# Tuning a nanobody against a GAF domain, one side chain at a time

The surface this nanobody covers is a patch of strands and flanking loops on a GAF domain-containing protein from Pseudonocardiaceae. It mixes exposed hydrophobic side chains with small polar residues and arginines.

Target sequence: MFESRDDALYARVQELEGRVEHLSGLLGALLNDERRYEPRFLAALNTVCQAKSFGHVAVYFVTGRTARMRLLVGPENPPTTSVGYGDHISGIVRPGEFWMAATHRRGLKAGFECVFTPLFRPAS

Starting nanobody: QVQLQESGGGLVQAGGSLRLSCAAAGRTDDTIFMGWFRQAPGKEREFVGTMVVANDNTYYADSVKGRFIISRDNAKNTVYLQMNSLKPEDTAVYYCAARVMEEDGPELTTYWGQGTQVTVSS

Computed backbone of the complex, before any changes:
């Protein structure tokens, strides 16, 4: 005639538990599997990059002439929102965002390096 | 303070070319981007393209990529927009824009020109 209320609730709990286990497994693979990290790389100053995954940007003074640096981030190319400035900047970049370590100073070197650390492996 | 003045707009037939100029004056030392936006009647202002002043790298909207070229006068504070293979949908008021670092904070300030009309007829 009809399923008991307990049978429907049990099925619903089992489905939810399956979804939680699946999501926990995906999260664990994304956060804890060091073999899936993409390598860090040095990025050129005044050059737009697009993040394939969540990542951390560090911009820091190394040697030579200083400059006023900005870290620009945003969904548009080129990015226009400043999320940091100074001699030592760090910021988070979301997947698909454009970002740029920027200065007005022309010349070969502003005395800064920029390192991007991918936090996750990009999809496929 | 940066003052921008566009010139070179006009009427042109589809398939034609036009070159816009943007002269910058005032305190231009802290400019990061020099670029172009456009606004068609009844539409929002849209990005066209820009140049990173420090290294002359250029970036374009997909709708104009391959047809429009941004360049600058090496000795001057003048940026050009060479528009080739023009289409009726390129009809708009074109604005020069400068994005400038402010001394006292992280934000960029955008300075706009007054605009120049470009009309592309069929």
């Amino acid at each position: 005639m009809f399923e008991s209320r307990d049978d429907a609730l049990y099925a619903r709990v089992q489905e939810l538990e399956g979804r939680v286990e699946h999501l926990s497994g995906l999260l664990g693979a994304l956060l804890n599997d060091e073999r899936r990290y993409e390598p860090r790389f040095l990025a050129a100053l005044n050059t737009v990059c697009q993040a394939k995954s969540f990542g951390h940007v560090a911009v820091y003074f190394v040697t030579g002439r200083t400059a006023r640096m900005r870290l620009l981030v945003g969904p548009e190319n080129p990015p226009t929102t400043s999320v940091g400035y100074g001699d030592h900047i760090s910021g988070i970049v979301r997947p698909g965002e454009f970002w740029m370590a920027a200065t007005h100073r022309r010349g070969l070197k502003a005395g800064f390096e920029c390192v991007f650390t991918p936090l996750f492996r990009p999809a496929s | 303070q940066v003052q921008l003045q566009e010139s070179g707009g006009g009427l042109v037939q589809a398939g034609g070319s036009l070159r816009l100029s943007c002269a910058a004056a005032g305190r231009t030392d802290d400019t990061i981007f020099m670029g172009w936006f456009r606004q068609a009647p009844g539409k929002e202002r849209e990005f066209v393209g820009t140049m990173v002043v420090a290294n002359d790298n250029t970036y374009y909207a997909d709708s104009v990529k391959g047809r429009f070229i941004i360049s600058r006068d090496n000795a001057k504070n003048t940026v050009y927009l060479q528009m080739n293979s023009l289409k009726p949908e390129d009809t708009a008021v074109y604005y020069c824009a400068a994005r400038v670092m402010e001394e006292d904070g992280p934000e960029l300030t955008t300075y706009w020109g007054q605009g120049t009309q470009v009309t592309v007829s069929s």

Residues are numbered sequentially along each chain, without an antibody numbering scheme. Each variant makes a substitution in the template, the best nanobody so far, and is compared with it. All structures here are computed, so every effect on binding is a prediction rather than a measurement.

## 1. L108→S

The nanobody's L108, in CDR3, rests against the target's L72. Serine here is expected to hurt badly, and the model can no longer place the nanobody with confidence. A small hydroxyl side chain probably cannot replace the hydrophobic contact between leucines. The starting design remains the template.

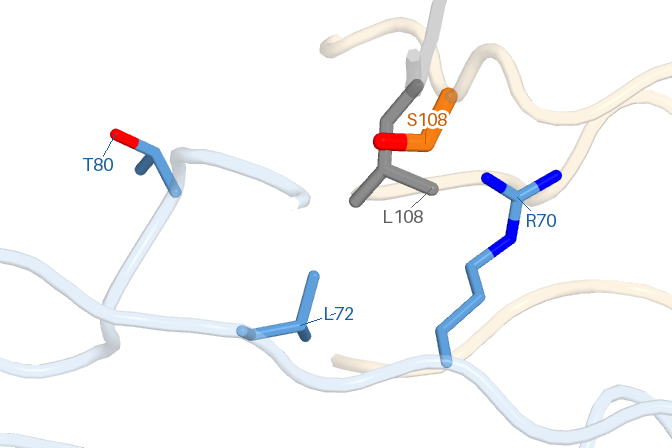
L108→S near the target's R70, L72 and T80, with the old side chain gray, the new one orange and target residues blue. The close-ups each come from a single predicted structure, whose polar contacts are dashed; some don't hold up in repeat predictions, and the text doesn't count them.

## 2. T31→I

In CDR1, T31 only grazes the target's H104. The change to isoleucine is expected to hurt, so threonine stays.

I31 finds no lasting contact. Elsewhere, the nanobody's P106 gains a backbone-to-backbone hydrogen bond with target S82 but leaves target Y85, and its V53 loses a backbone hydrogen bond to target R106. The cost may come indirectly from these shifts.

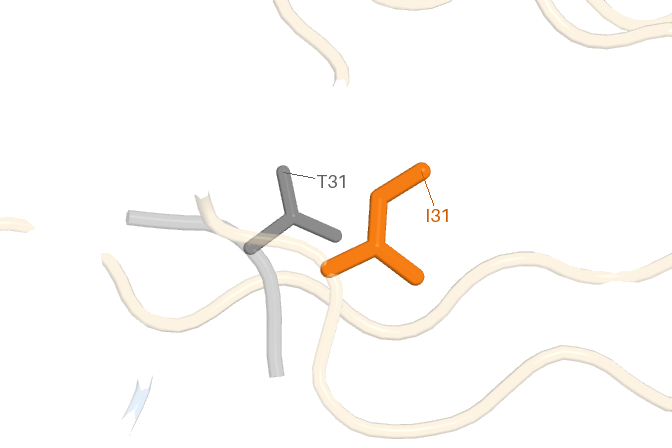
T31→I, with no target residue close enough to be drawn.

## 3. F33→V

F33, also in CDR1, nestles against the target's L72, P78 and M100. A large loss of binding is predicted with valine, and no reliable docking arrangement emerges. Valine is hydrophobic too, but probably too short to span the patch that the ring covers. F33 is kept.

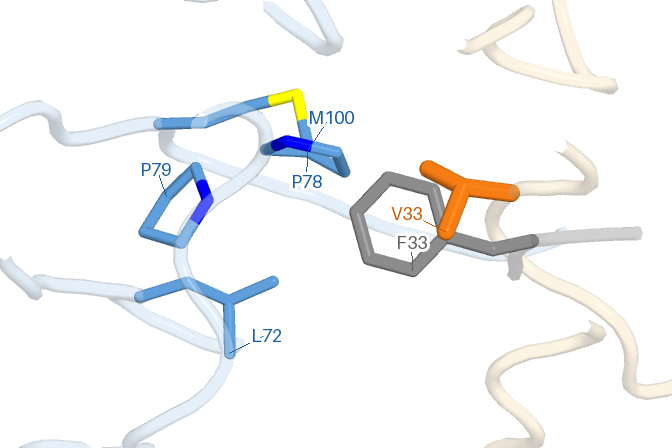
F33→V beside the target's L72, P78, P79 and M100.

## 4. R99→H

R99 of CDR3 lies against the target's T80. Histidine is expected to help, and this variant becomes the template.

H99 touches both T80 and P78 on the target, while the nanobody's F33 extends its contacts to V48 and P79. The nanobody's P106 now bonds to target S82 backbone to backbone, although I32 loses touch with target A102 and M101 with target H104. A compact, mostly neutral ring may fit this proline-containing loop better than a long, charged arginine.

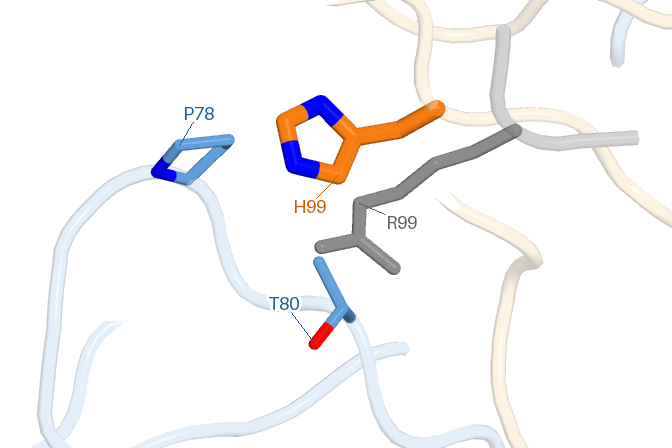
R99→H next to the target's P78 and T80.

## 5. F33→H

In the new template, F33 contacts the target's V48, L72, P78, P79 and M100. Putting histidine here is expected to hurt severely, and the template is unchanged.

H33 retains P78 and hydrogen-bonds to the backbone of P79, but gives up the rest. The nanobody's H99 also loses target P78, and its E107 loses a hydrogen bond to target T81. A smaller, polar ring seems a poor exchange for broad hydrophobic coverage.

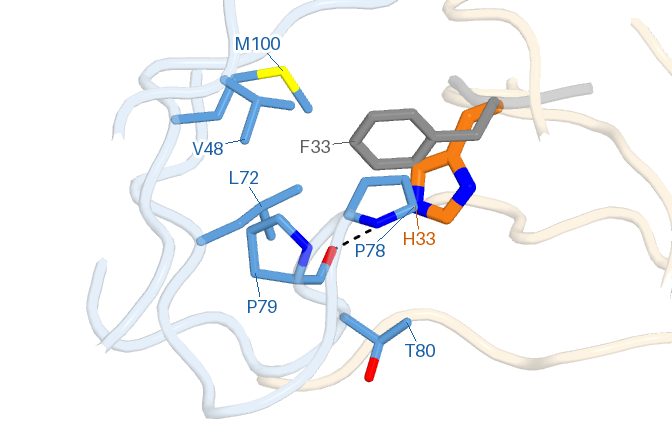
F33→H among the target's V48, L72, P78, P79, T80 and M100.

## 6. M101→E

M101 in CDR3 leans on the target's R70. The model expects glutamate to help, so it joins H99 in the template.

E101 still lies along R70, and adds a salt bridge to it and a hydrogen bond to target H104. The neighboring E102 loses its backbone hydrogen bond to R70. Glutamate likely suits the site because its carbon stem preserves the packing while its tip answers the arginine's charge.

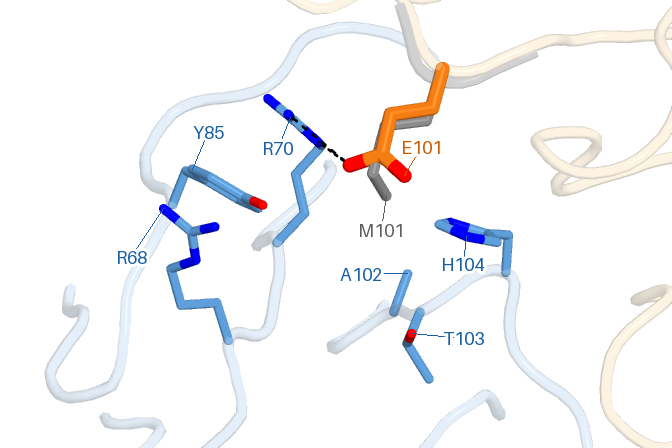
M101→E with the target's R68, R70, Y85, A102, T103 and H104.

## 7. F33→P

The nanobody's F33 still sits among the target's V48, L72, P78, P79 and M100. Proline is expected to hurt greatly, leaving the binding orientation uncertain, and is not adopted. Like valine and histidine, it offers less hydrophobic surface than phenylalanine, and it may also distort the backbone.

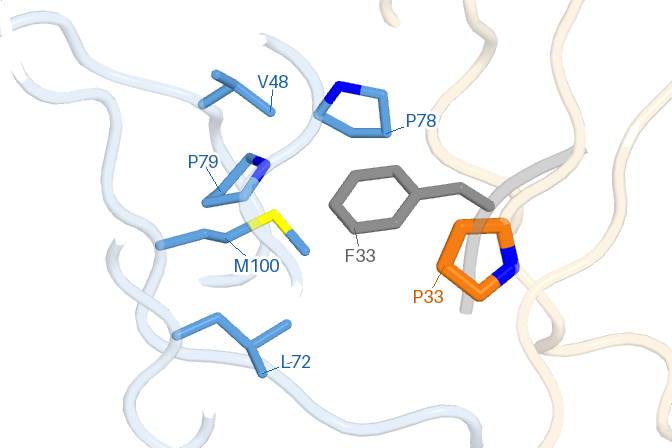
F33→P laid onto the earlier design's pose, with the target's V48, L72, P78, P79 and M100.

## 8. N55→T

N55 in CDR2 hydrogen-bonds to the backbone of the target's N46. Threonine is expected to make little difference, and the template keeps asparagine. T55 rests against N46 without that bond, suggesting that the bond is worth little or that the new packing compensates.

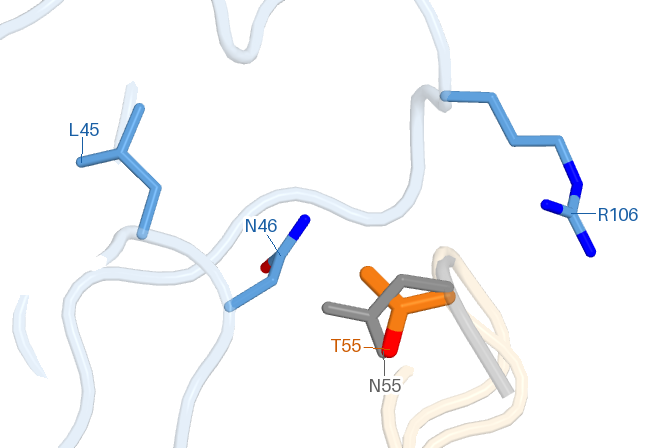
N55→T near the target's L45, N46 and R106.

## 9. V53→A

V53, in CDR2, reaches the target's R106 through a backbone hydrogen bond. Predicted binding is about the same with alanine, so valine stays. A53 makes the same bond, which probably explains the tolerance: trimming a side chain leaves the backbone available.

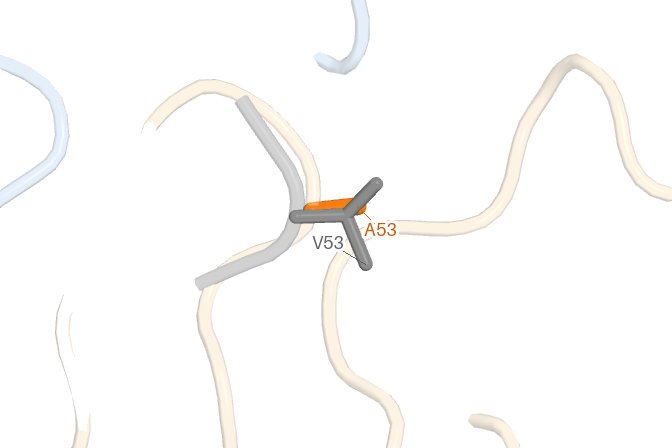
V53→A, with no target residue near enough to show.

## 10. P106→F

The nanobody's P106, in CDR3, shares a backbone-to-backbone hydrogen bond with the target's S82. Phenylalanine is expected neither to help nor to hurt, and is not carried forward.

F106 preserves the bond and adds contact with target T81. The nanobody's E102 regains its backbone bond to target R70, while D30 loses a hydrogen bond to target H104. These changes may cancel out.

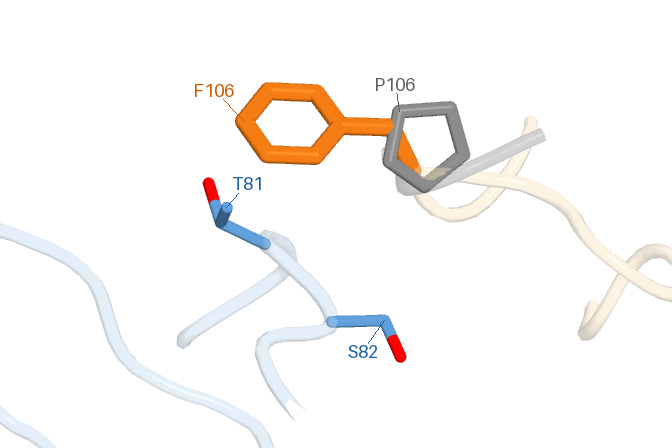
P106→F alongside the target's T81 and S82.

## 11. L108→Q

The nanobody's L108 now touches the target's L72 and T80, and its backbone hydrogen-bonds to that of T80. With glutamine, the substitution is expected to hurt substantially, so leucine remains.

Q108 trades those contacts for one with target R70. The nanobody's F33 also loses target V48 and L72, while I32 shifts from target H104 to L72. A polar side chain here appears to unsettle the surrounding hydrophobic cluster.

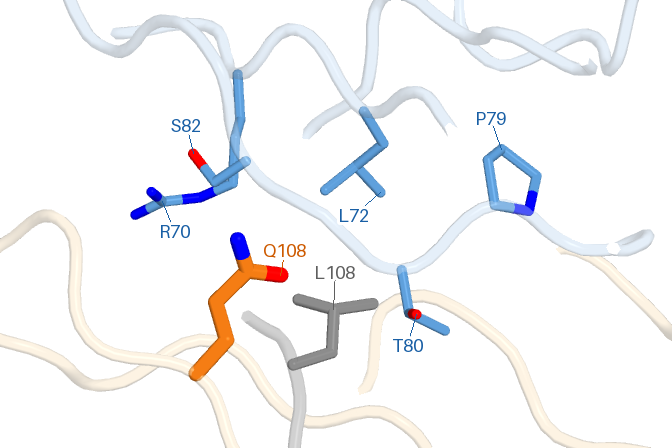
L108→Q amid the target's R70, L72, P79, T80 and S82.

## 12. L108→R

This variant puts arginine in place of the leucine that meets the target's L72 and T80. Predicted binding falls sharply, with no dependable placement of the nanobody, and the template stands.

Short, medium and long polar replacements have all fared poorly, which points to a need for hydrophobicity. Arginine may additionally be repelled by the target's R70.

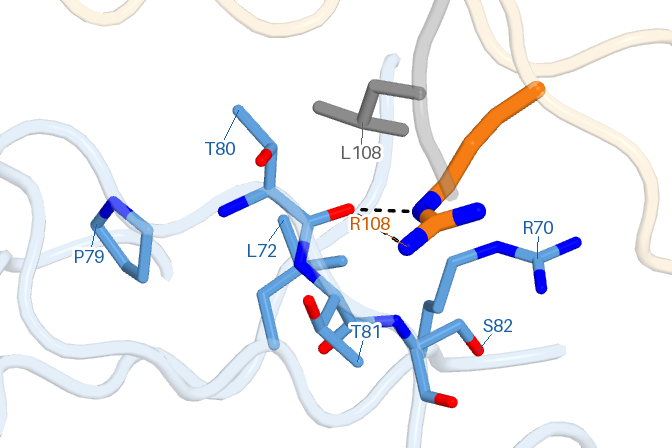
L108→R with the target's R70, L72, P79, T80, T81 and S82.

## 13. E102→L

E102 in CDR3 just brushes the target's R70. Leucine is expected to have essentially no effect, and glutamate is retained. L102 makes no consistent contact, so the charge here seems to contribute little.

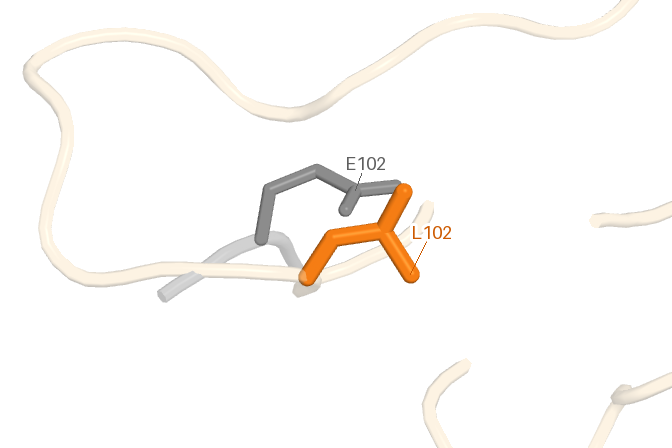
E102→L, with no target residue within drawing range.

## 14. Y59→H

Y59 of CDR2 lies against the target's V48 and hydrogen-bonds to its backbone. The prediction for histidine is roughly level with the template, which stays as it is.

H59 still touches V48 but hydrogen-bonds to target N77 instead. The nanobody's N57 gains hydrogen bonds to target T47 and the backbone of N46. Against that, its D30 loses the bond to target H104, and its E107 approaches the like-charged target E76. Gains and losses plausibly balance.

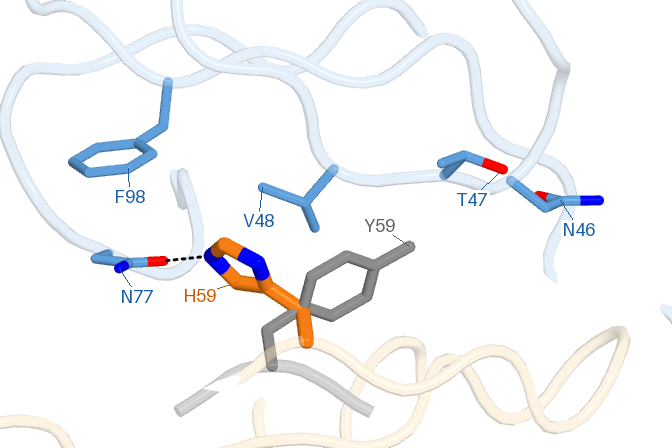
Y59→H beside the target's N46, T47, V48, N77 and F98.

## 15. E102→W

Here tryptophan replaces E102, which has only glancing contact with the target's R70. No appreciable change in binding is expected, and the variant is set aside. W102 hardly reaches R70 either, so this side chain probably lies outside the main interface.

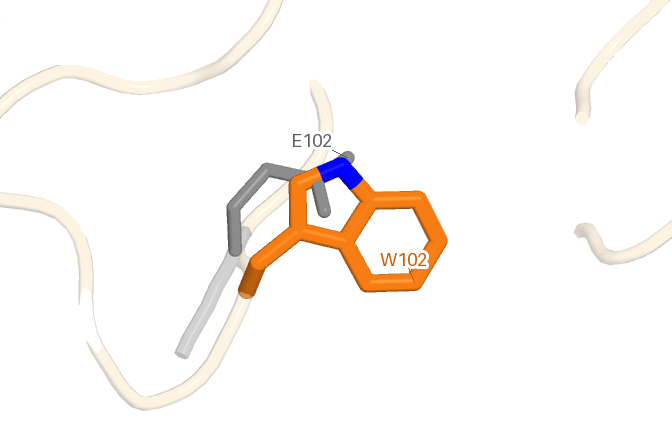
E102→W, with no target residue close enough to appear.

## 16. Y59→K

Lysine takes the place of Y59, which meets both the side chain and the backbone of the target's V48. The substitution is expected to be about neutral, and tyrosine stays.

K59 keeps touching V48 but loses the hydrogen bond. As with histidine, the nanobody's N57 picks up bonds to target T47 and the backbone of N46, perhaps making up the difference.

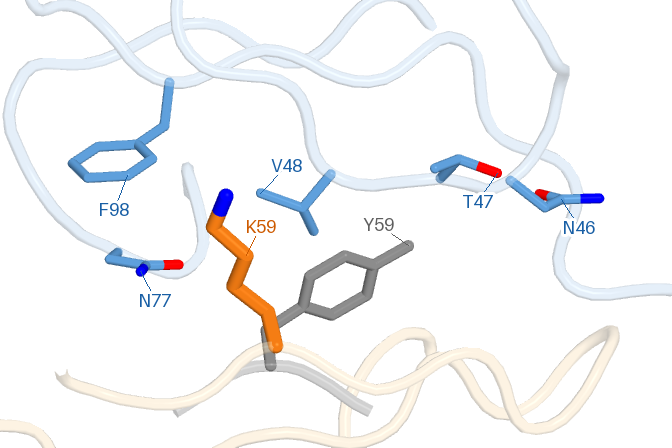
Y59→K near the target's N46, T47, V48, N77 and F98.

## The resulting nanobody

The best design overall carries R99→H/M101→E. It is predicted to bind far better than the starting nanobody, and its interface is modeled with confidence.

Final sequence: QVQLQESGGGLVQAGGSLRLSCAAAGRTDDTIFMGWFRQAPGKEREFVGTMVVANDNTYYADSVKGRFIISRDNAKNTVYLQMNSLKPEDTAVYYCAAHVEEEDGPELTTYWGQGTQVTVSS

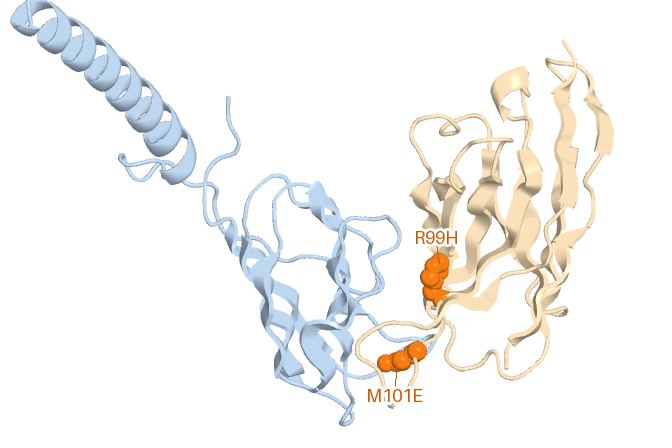
The final complex, with the target pale blue, the nanobody pale orange and side chains that differ from the start as orange spheres.

## What this target wants

The predictions favor hydrophobic coverage of the target's L72, P78 and M100. The nanobody's F33 and L108 appear to carry this part of the interface, with a large nonpolar ring at 33 and a hydrophobic side chain at 108. Smaller or more polar residues at 33, and polar or charged ones at 108, are the choices to avoid.

Nearby, the models prefer compact histidine to arginine at nanobody position 99, against the target's P78 and T80. At 101 they favor glutamate, which can pair with the target's R70 and H104.

Nanobody positions 53, 55, 59, 102 and 106 tolerate the substitutions tried without a predicted gain. At 53 and 106 the hydrogen bonds use the backbone, and at 59 each residue tested still touches the target's V48. Extra hydrophobic bulk with little to rest against is not rewarded: it looks neutral at 102 and is expected to hurt at 31.